The starting design was a helical minibinder of 81 residues, directed against an orphan protein from Pseudomonadota. It could not be placed on this target with confidence, so none of its residues had reliable contacts. All structures and binding outcomes described here were computed, not measured.

Target sequence: MNQLLNHLEVWKESKTKIFTCEGYRVNITGEFGDSKKSRYIDIDTDKLVARATLWESGELELEAIDIKSEENAIQKSVVTPALWQLDDELNWWLSEIVIY

Starting design: YSGISKDDRYVYAAQLIRDYNELAYEGRYEEAEEVAEDLAEVLGMSVEEVRELLESGELMPLVIMLRRKEMVRRVRRERAA

This is the structural model for those sequences.
């Protein structure tokens, strides 16, 4: 598995205490795709359905949708070619989810 | 793609659209056509519809919209059960 895609799972595991304390439902997929693999994490909260999608190229899509209004609460597209950049973006995404 | 959830289907479709655009940009039209055929199968659309939407640049917005609707629909179904 690509280093960035594997790191998505490492990041998820590193946040387990937050997920448990907040009562979030969290799921991660295996790899999808043939020529360019991708993975995503879903976080379901009382208010949001959120997804971070990562391609092995380092392309990252960060989303969260307000379940009640169906409006976009978080939407960011960014390229994270390095692990520390991926961490920074995922941490930002989670912090926005937590404070929502 | 009966073995993939509707959410996963749209993630895969988004990847195929990006592949199509890269191949077409590089002039690799035969390979791009194969991707368009895969897109049609994944989305349950005719290849002609897929080509039209790819050429107009409207397929990615459509796929994004469908993905988001399915994400909300899933959570609503789970809570109703």
């Amino acid at each position: 598995m690509n280093q960035l895609l594997n790191h998505l799972e490492v990041w998820k595991e590193s946040k387990t205490k937050i997920f448990t304390c907040e009562g979030y439902r969290v799921n991660i997929t295996g790899e999808f795709g043939d020529s360019k693999k991708s993975r995503y994490i879903d976080i379901d909260t009382d208010k949001l359905v959120a997804r971070a999608t990562l391609w092995e190229s380092g392309e990252l899509e960060l989303e969260a949708i307000d379940i009640k209004s169906e409006e976009n609460a978080i939407q960011k597209s960014v390229v994270t070619p390095a692990l520390w950049q991926l961490d920074d973006e995922l941490n930002w995404w989670l912090s926005e989810i937590v404070i929502y | 793609y009966s073995g993939i959830s509707k959410d996963d289907r749209y993630v895969y479709a988004a990847q195929l659209i990006r592949d199509y655009n890269e191949l077409a940009y590089e002039g690799r039209y035969e390979e791009a056509e194969e991707v368009a055929e895969d897109l049609a199968e994944v989305l349950g659309m005719s290849v002609e519809e897929v080509r039209e939407l790819l050429e107009s640049g409207e397929l990615m917005p459509l796929v994004i919209m469908l993905r988001r609707k399915e994400m909300v629909r899933r959570v609503r179904r789970e809570r109703a059960a």

Each variant was made from and compared with the template, meaning the best design up to that point. The starting design was the first template.

## Variant 1: Tyr12Met, Arg74Asn

Tyr12Met replaced an aromatic ring in helix 1 of the binder, and Arg74Asn removed a positive charge from helix 4. The variant ranked worse and was set aside. Its position on the target was also uncertain, leaving no contacts to explain the decline.

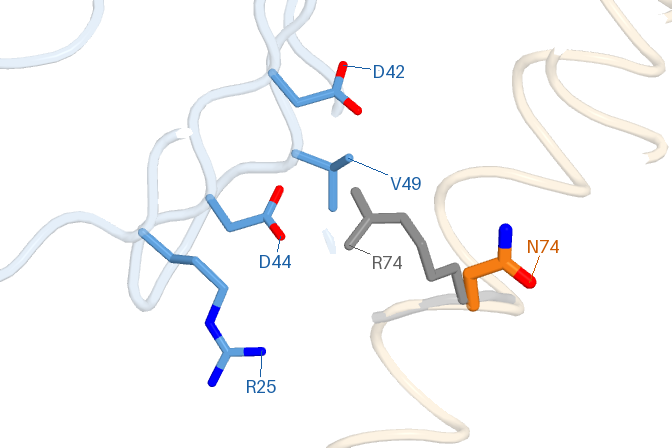
Binder substitution Arg74Asn, with the old side chain in gray, the new one in orange, and target Arg25, Asp42, Asp44 and Val49 in blue. Dashes in these pictures mark polar contacts in a single prediction; the description keeps to bonds found in a majority of the models.

## Variant 2: Gln15His, Val72Lys

Gln15His put an imidazole ring into binder helix 1, while Val72Lys exchanged a small hydrophobic side chain in helix 4 for a long, charged one. Together they were predicted to impair binding. No dependable arrangement emerged, and neither substitution was kept.

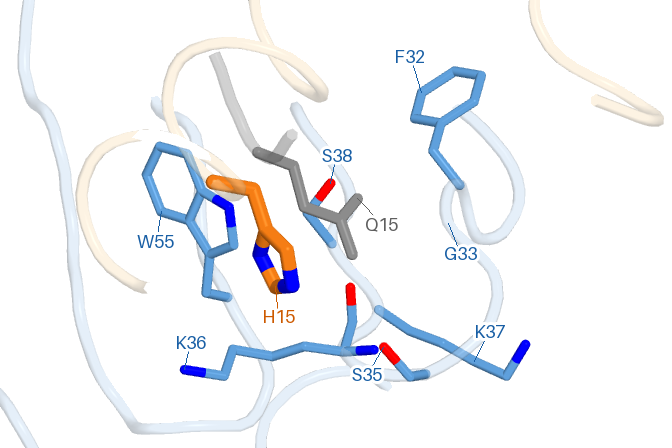
Binder substitution Gln15His, shown with target residues including Phe32, Lys36 and Trp55.

## Variant 3: Val72Ala

Val72Ala alone trimmed the same helix 4 valine to a methyl group. It was predicted to be deleterious. Because alanine generally suits helices, lost hydrophobic surface was a likelier cause than a weakened helix, although the complex was too uncertain to confirm this.

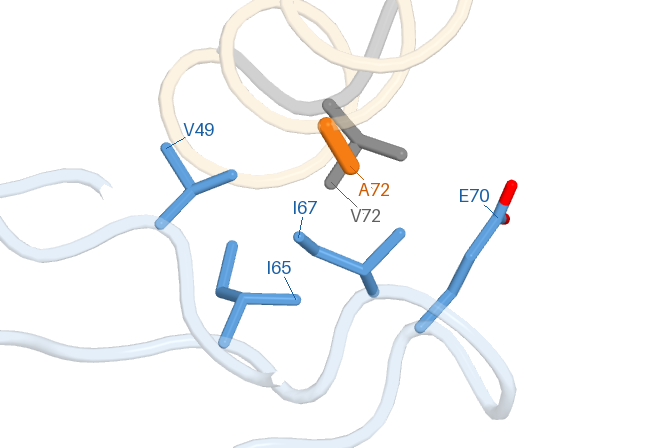
Binder substitution Val72Ala, with target Val49, Ile65, Ile67 and Glu70.

## Variant 4: Ala14Arg

Ala14Arg placed a long, positive side chain in binder helix 1, where alanine had no assignable partner. The substitution was predicted to be roughly neutral, and the template stayed unchanged. The binder did take up a defined position, with Arg14 lying against target Glu61 and forming salt bridges to Glu61 and Glu63. The cost of stripping water from these charges may have offset their attraction.

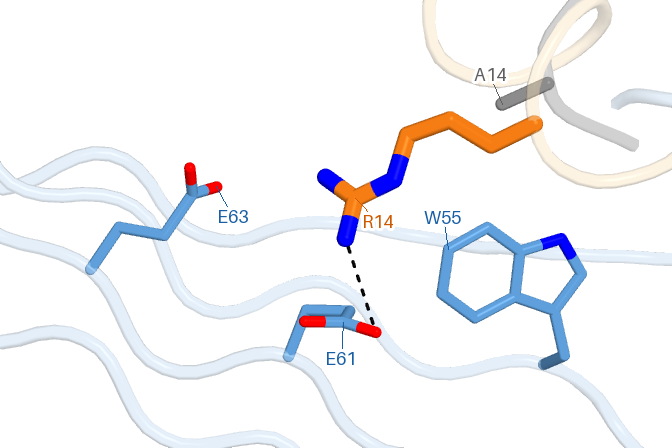
Binder substitution Ala14Arg, with target Trp55, Glu61 and Glu63.

## Variant 5: Val75Phe

Val75Phe enlarged a hydrophobic side chain in binder helix 4 to an aromatic ring. This variant ranked worse than the template. The extra bulk may have been hard to accommodate, but there was no reliable placement in which to check.

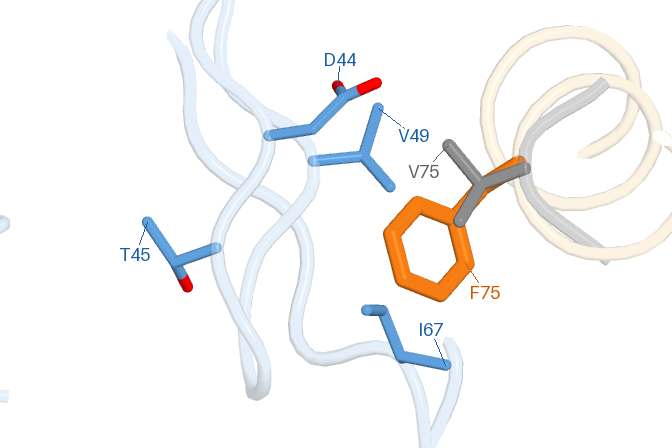
Binder substitution Val75Phe, with target Asp44, Thr45, Val49 and Ile67.

## Variant 6: Asp7Leu, Glu22Leu, Val72Phe

Asp7Leu and Glu22Leu made acidic positions in binder helix 1 hydrophobic, and Val72Phe added a ring to helix 4. The combination was predicted to impair binding, and the binding geometry remained unresolved. Added hydrophobic surface was evidently not enough, though no single substitution could be blamed.

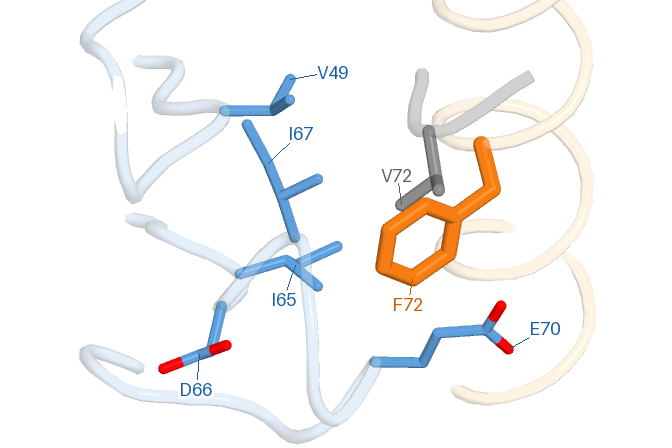
Binder substitution Val72Phe, with target residues including Val49, Ile65, Ile67 and Glu70.

## Variant 7: Arg79Pro

Arg79Pro altered the end of helix 4, near the binder's C terminus. It ranked worse, again without a defined interface. Proline both removes the positive charge and lacks the backbone amide hydrogen that a helix uses, and either could have contributed.

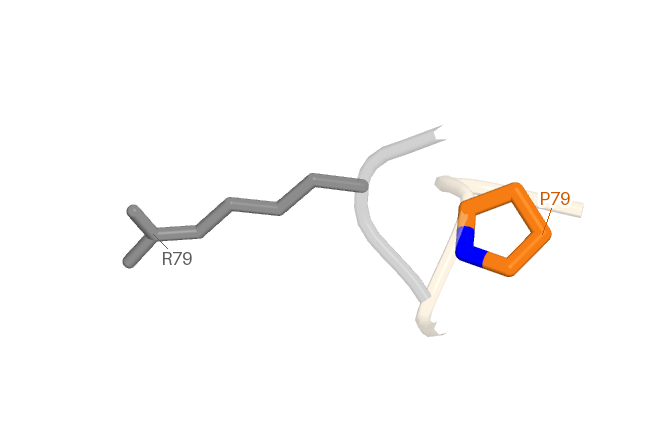
Binder substitution Arg79Pro, with the old binder superimposed on the new pose and no target residue near enough to draw.

## Variant 8: Arg67Glu, Arg76Ile, Arg79Phe

In binder helix 4, Arg67Glu reversed a charge, while Arg76Ile and Arg79Phe replaced charges with hydrophobic groups. The set was predicted to be deleterious. Losing so much positive charge may have been unfavorable against a target rich in acidic residues, but no trustworthy contacts were available to support this.

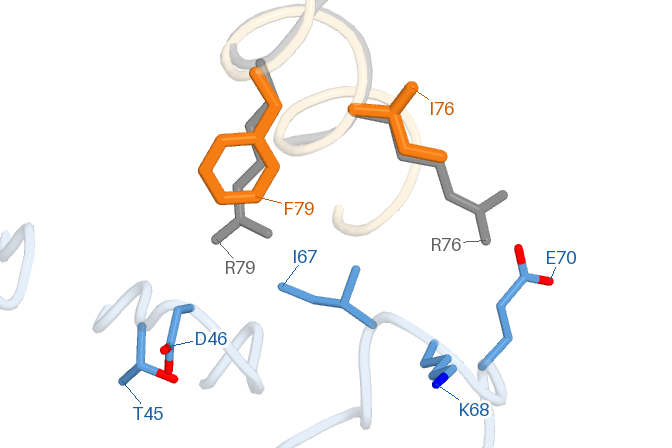
Binder substitutions Arg76Ile and Arg79Phe, with target Thr45, Asp46, Ile67, Lys68 and Glu70.

## Variant 9: Arg68Ile, Arg79Asn

Arg68Ile and Arg79Asn exchanged arginines in binder helix 4 for a branched hydrocarbon and a short amide. The variant ranked worse and found no settled position on the target. The result again suggested a cost to removing positive charge from this helix.

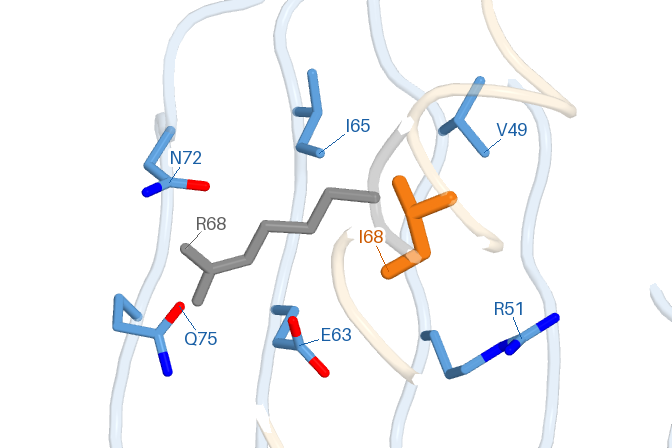
Binder substitution Arg68Ile, with target residues including Glu63, Ile65, Asn72 and Gln75.

## Variant 10: Asp8Val, Arg68Met, Arg79Asn

Asp8Val removed a negative charge from binder helix 1, alongside Arg68Met and Arg79Asn in helix 4. These substitutions were predicted to impair binding, so the starting design remained the template. The interface stayed undefined, and the effect of valine could not be separated from the loss of the arginines.

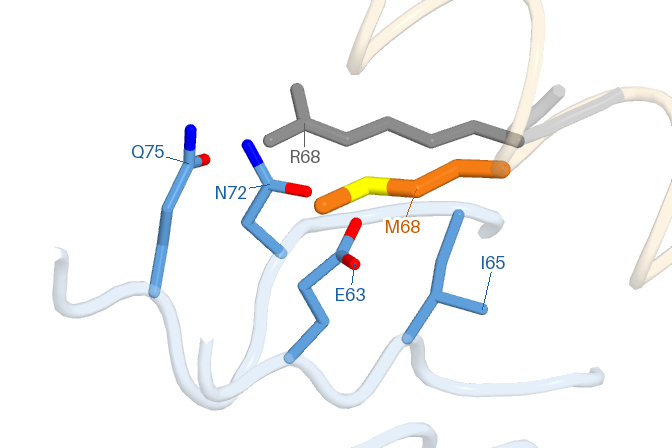
Binder substitution Arg68Met, with target Glu63, Ile65, Asn72 and Gln75.

## Variant 11: Asp8Gln

Asp8Gln replaced the same helix 1 aspartate, whose partners were unknown, with a longer, neutral amide. The variant ranked far better and became the template. The binder now sat in a defined position, with Gln8 resting against target Phe32 and Tyr40. Glutamine probably suited this aromatic patch because it could cover the rings without burying a charge.

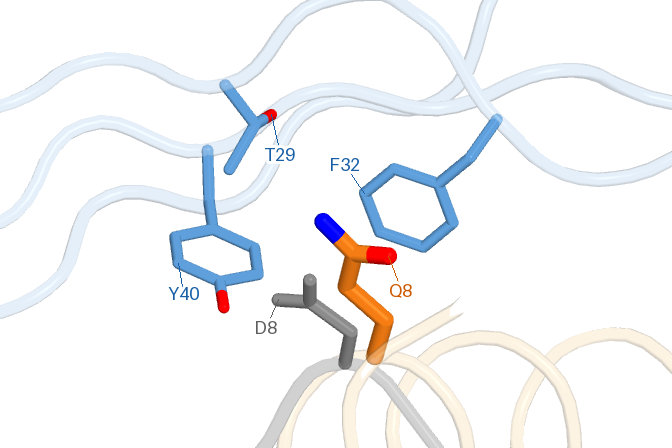
Binder substitution Asp8Gln, with target Thr29, Phe32 and Tyr40.

## Variant 12: Ile4Met, Tyr25Ala, Arg67Ser

Ile4Met changed a binder loop residue that grazed target Phe32, and Tyr25Ala removed a helix 1 ring with no consistent target contact. Arg67Ser shortened a helix 4 residue that formed salt bridges with target Glu61 and Glu63. The combination was predicted to improve binding greatly, and all three substitutions were carried forward.

Met4 only brushed target Gly33, Ser67 made marginal contact with target Arg51, and binder Arg18 no longer lay against target Glu59. These contacts did not explain the gain, and no substitution could be credited alone. The salt bridges of Arg67 were, however, dispensable in this setting.

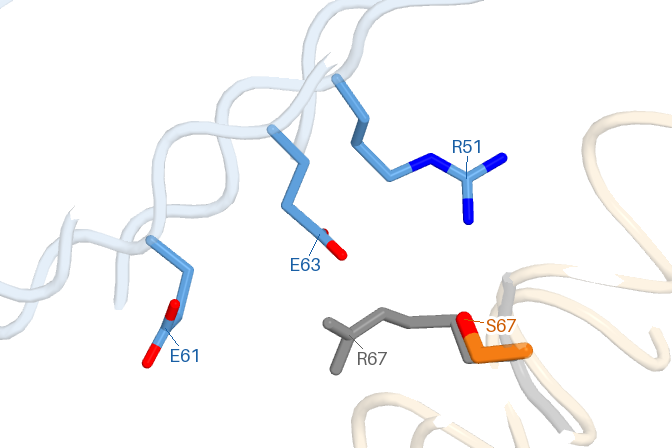
Binder substitution Arg67Ser, with target Arg51, Glu61 and Glu63.

## Variant 13: Gln8Tyr

Gln8Tyr introduced an aromatic ring where the binder's glutamine met target Phe32 and Tyr40. It ranked far worse, and glutamine was retained.

Tyr8 still touched Phe32 and hydrogen bonded to the backbone of target Gly33, but it no longer lay against Tyr40. Packing was also lost between binder Asp7 and target Arg51, binder Val11 and target Phe32, and binder Tyr12 and target Gly33. The larger ring probably displaced helix 1, at a cost that a new salt bridge from binder Arg18 to target Glu61 did not repay.

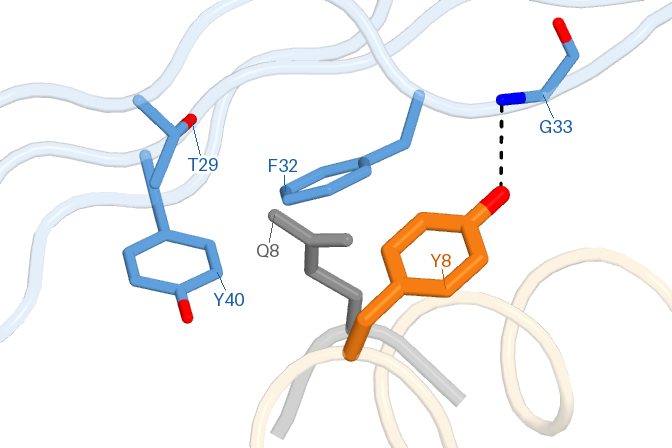
Binder substitution Gln8Tyr, with target Thr29, Phe32, Gly33 and Tyr40.

## Variant 14: Asp7Ser, Ala14Arg

Asp7Ser and Ala14Arg both lay in binder helix 1. Asp7 had contacted target Tyr40 and Arg51, forming a salt bridge with the latter, whereas Ala14 had no regular partner. The pair was predicted to be beneficial and entered the template.

Ser7 stayed against Tyr40 and hydrogen bonded to Arg51, while Arg14 lay on target Trp55 and formed a salt bridge with target Glu63. Binder Arg18 regained its contact with target Glu59, and binder Arg74 was no longer close to the like charge of Arg51. Ala14Arg had been neutral in variant 4, so the gain may have come from serine, or from a changed setting in which binder Arg67 no longer competed for Glu63.

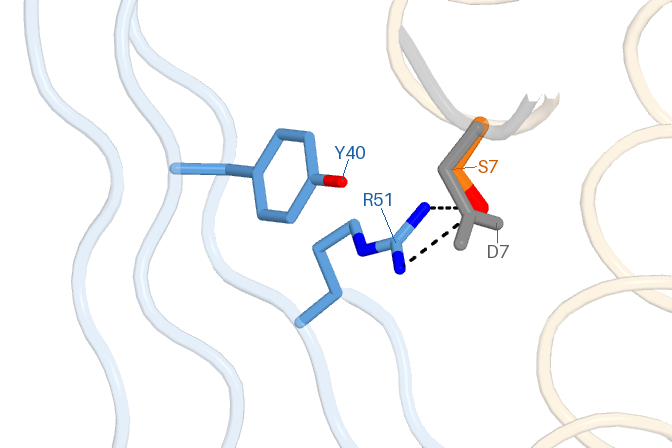
Binder substitution Asp7Ser, with target Tyr40 and Arg51.

## Variant 15: Tyr1Pro, Val72Ile

Tyr1Pro changed the binder's first residue, which made no lasting contact with the target. Val72Ile slightly enlarged the helix 4 side chain that sat against target Ile65 and Glu70. The variant ranked about the same and was not adopted.

Pro1 was likewise unengaged, and Ile72 kept the partners of valine, consistent with a conservative exchange. Binder Arg74 again approached target Arg51, with no evident net penalty.

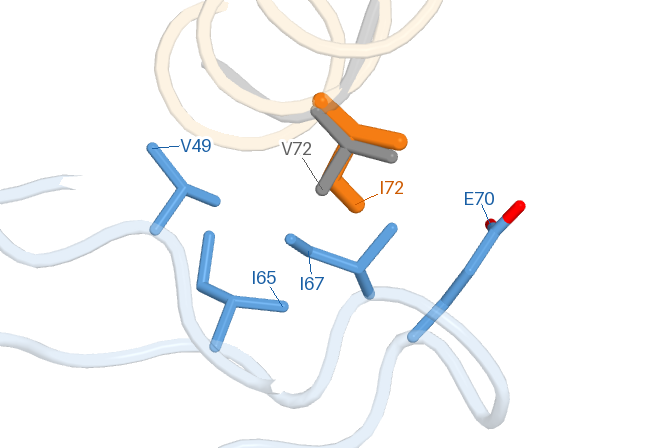
Binder substitution Val72Ile, with target Val49, Ile65, Ile67 and Glu70.

## Variant 16: Val11Arg, Gln15Met, Arg76Trp

In binder helix 1, Val11Arg replaced a residue nestled among target Phe32, Tyr40, Thr53 and Trp55, and Gln15Met replaced one lying against target Lys36 and Trp55. In helix 4, Arg76Trp removed a side chain that hydrogen bonded to the backbone of target Ile67 and made both packing and ionic contact with target Glu70. The set was predicted to impair binding severely and was discarded.

The binder could no longer be placed reliably. Forcing a long, charged residue into the aromatic patch was a plausible cause, although the lost interactions of Gln15 and Arg76 may also have mattered.

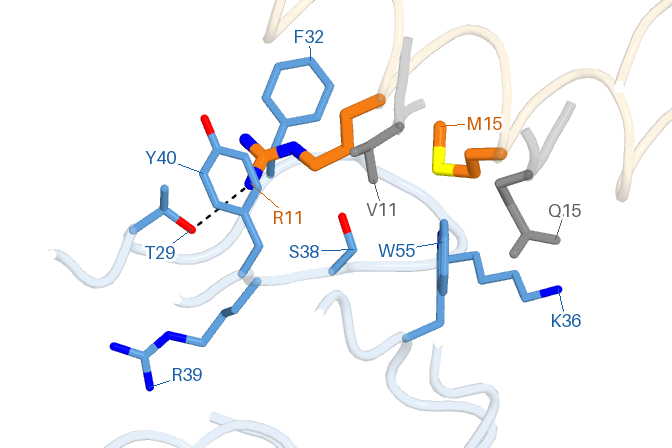
Binder substitutions Val11Arg and Gln15Met, with target residues including Phe32, Lys36, Tyr40 and Trp55.

## The final design and its interface

Variant 14 was the best design overall. It carried Ile4Met, Asp7Ser, Asp8Gln, Ala14Arg, Tyr25Ala and Arg67Ser, ranked far better than the starting design, and had a confidently predicted interface.

Final design: YSGMSKSQRYVYARQLIRDYNELAAEGRYEEAEEVAEDLAEVLGMSVEEVRELLESGELMPLVIMLSRKEMVRRVRRERAA

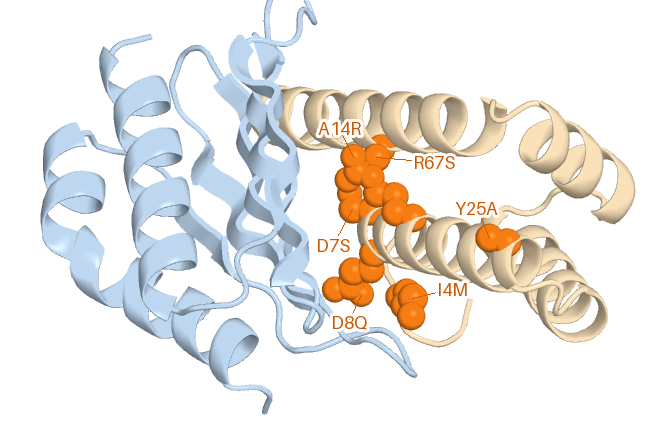
The whole final complex, with the target in pale blue, the binder in pale orange, and side chains that differ from the starting design as orange spheres.

The predictions favored a binder that laid helices 1 and 4 across the target's strands and adjoining loops. On helix 1, a compact hydrophobic residue, Val11, occupied the patch formed by target Phe32, Tyr40, Thr53 and Trp55. Beside it, the neutral Gln8 was the best-supported preference, since single substitutions ranked it far above both aspartate and tyrosine. Polar and charged binder residues surrounded this center. Ser7 and Tyr12 hydrogen bonded to target Arg51 and Asp34, respectively. Binder Arg14, Gln15 and Arg18 covered target Trp55, with the arginines pairing with target Glu63 and Glu59, while binder Asp19 and Glu22 met target Lys36.

On helix 4, the favored design used moderately sized hydrophobic residues, Met71, Val72 and Val75, to cover target Val49 and Ile65, and isoleucine appeared acceptable at position 72. Complementary charges flanked them: binder Arg68 paired with target Glu63, binder Arg74 with target Asp42 and Asp44, binder Arg76 with target Glu70, and binder Glu78 with target Arg25. Binder Arg79 hydrogen bonded to the backbone of target Thr45 and Asp46. Most of these roles rested on the modelled interface rather than on isolated substitutions.

The predictions disfavored aspartate or tyrosine at binder position 8 and, in the starting design, alanine at 72, phenylalanine at 75 and proline at 79. Less directly, combined substitutions argued against a charge at position 11 and against removing the arginines at 68, 74, 76 and 79. Overall, they favored side chains of modest size over the target's hydrophobic patches, ringed by matching charges and hydrogen bonds.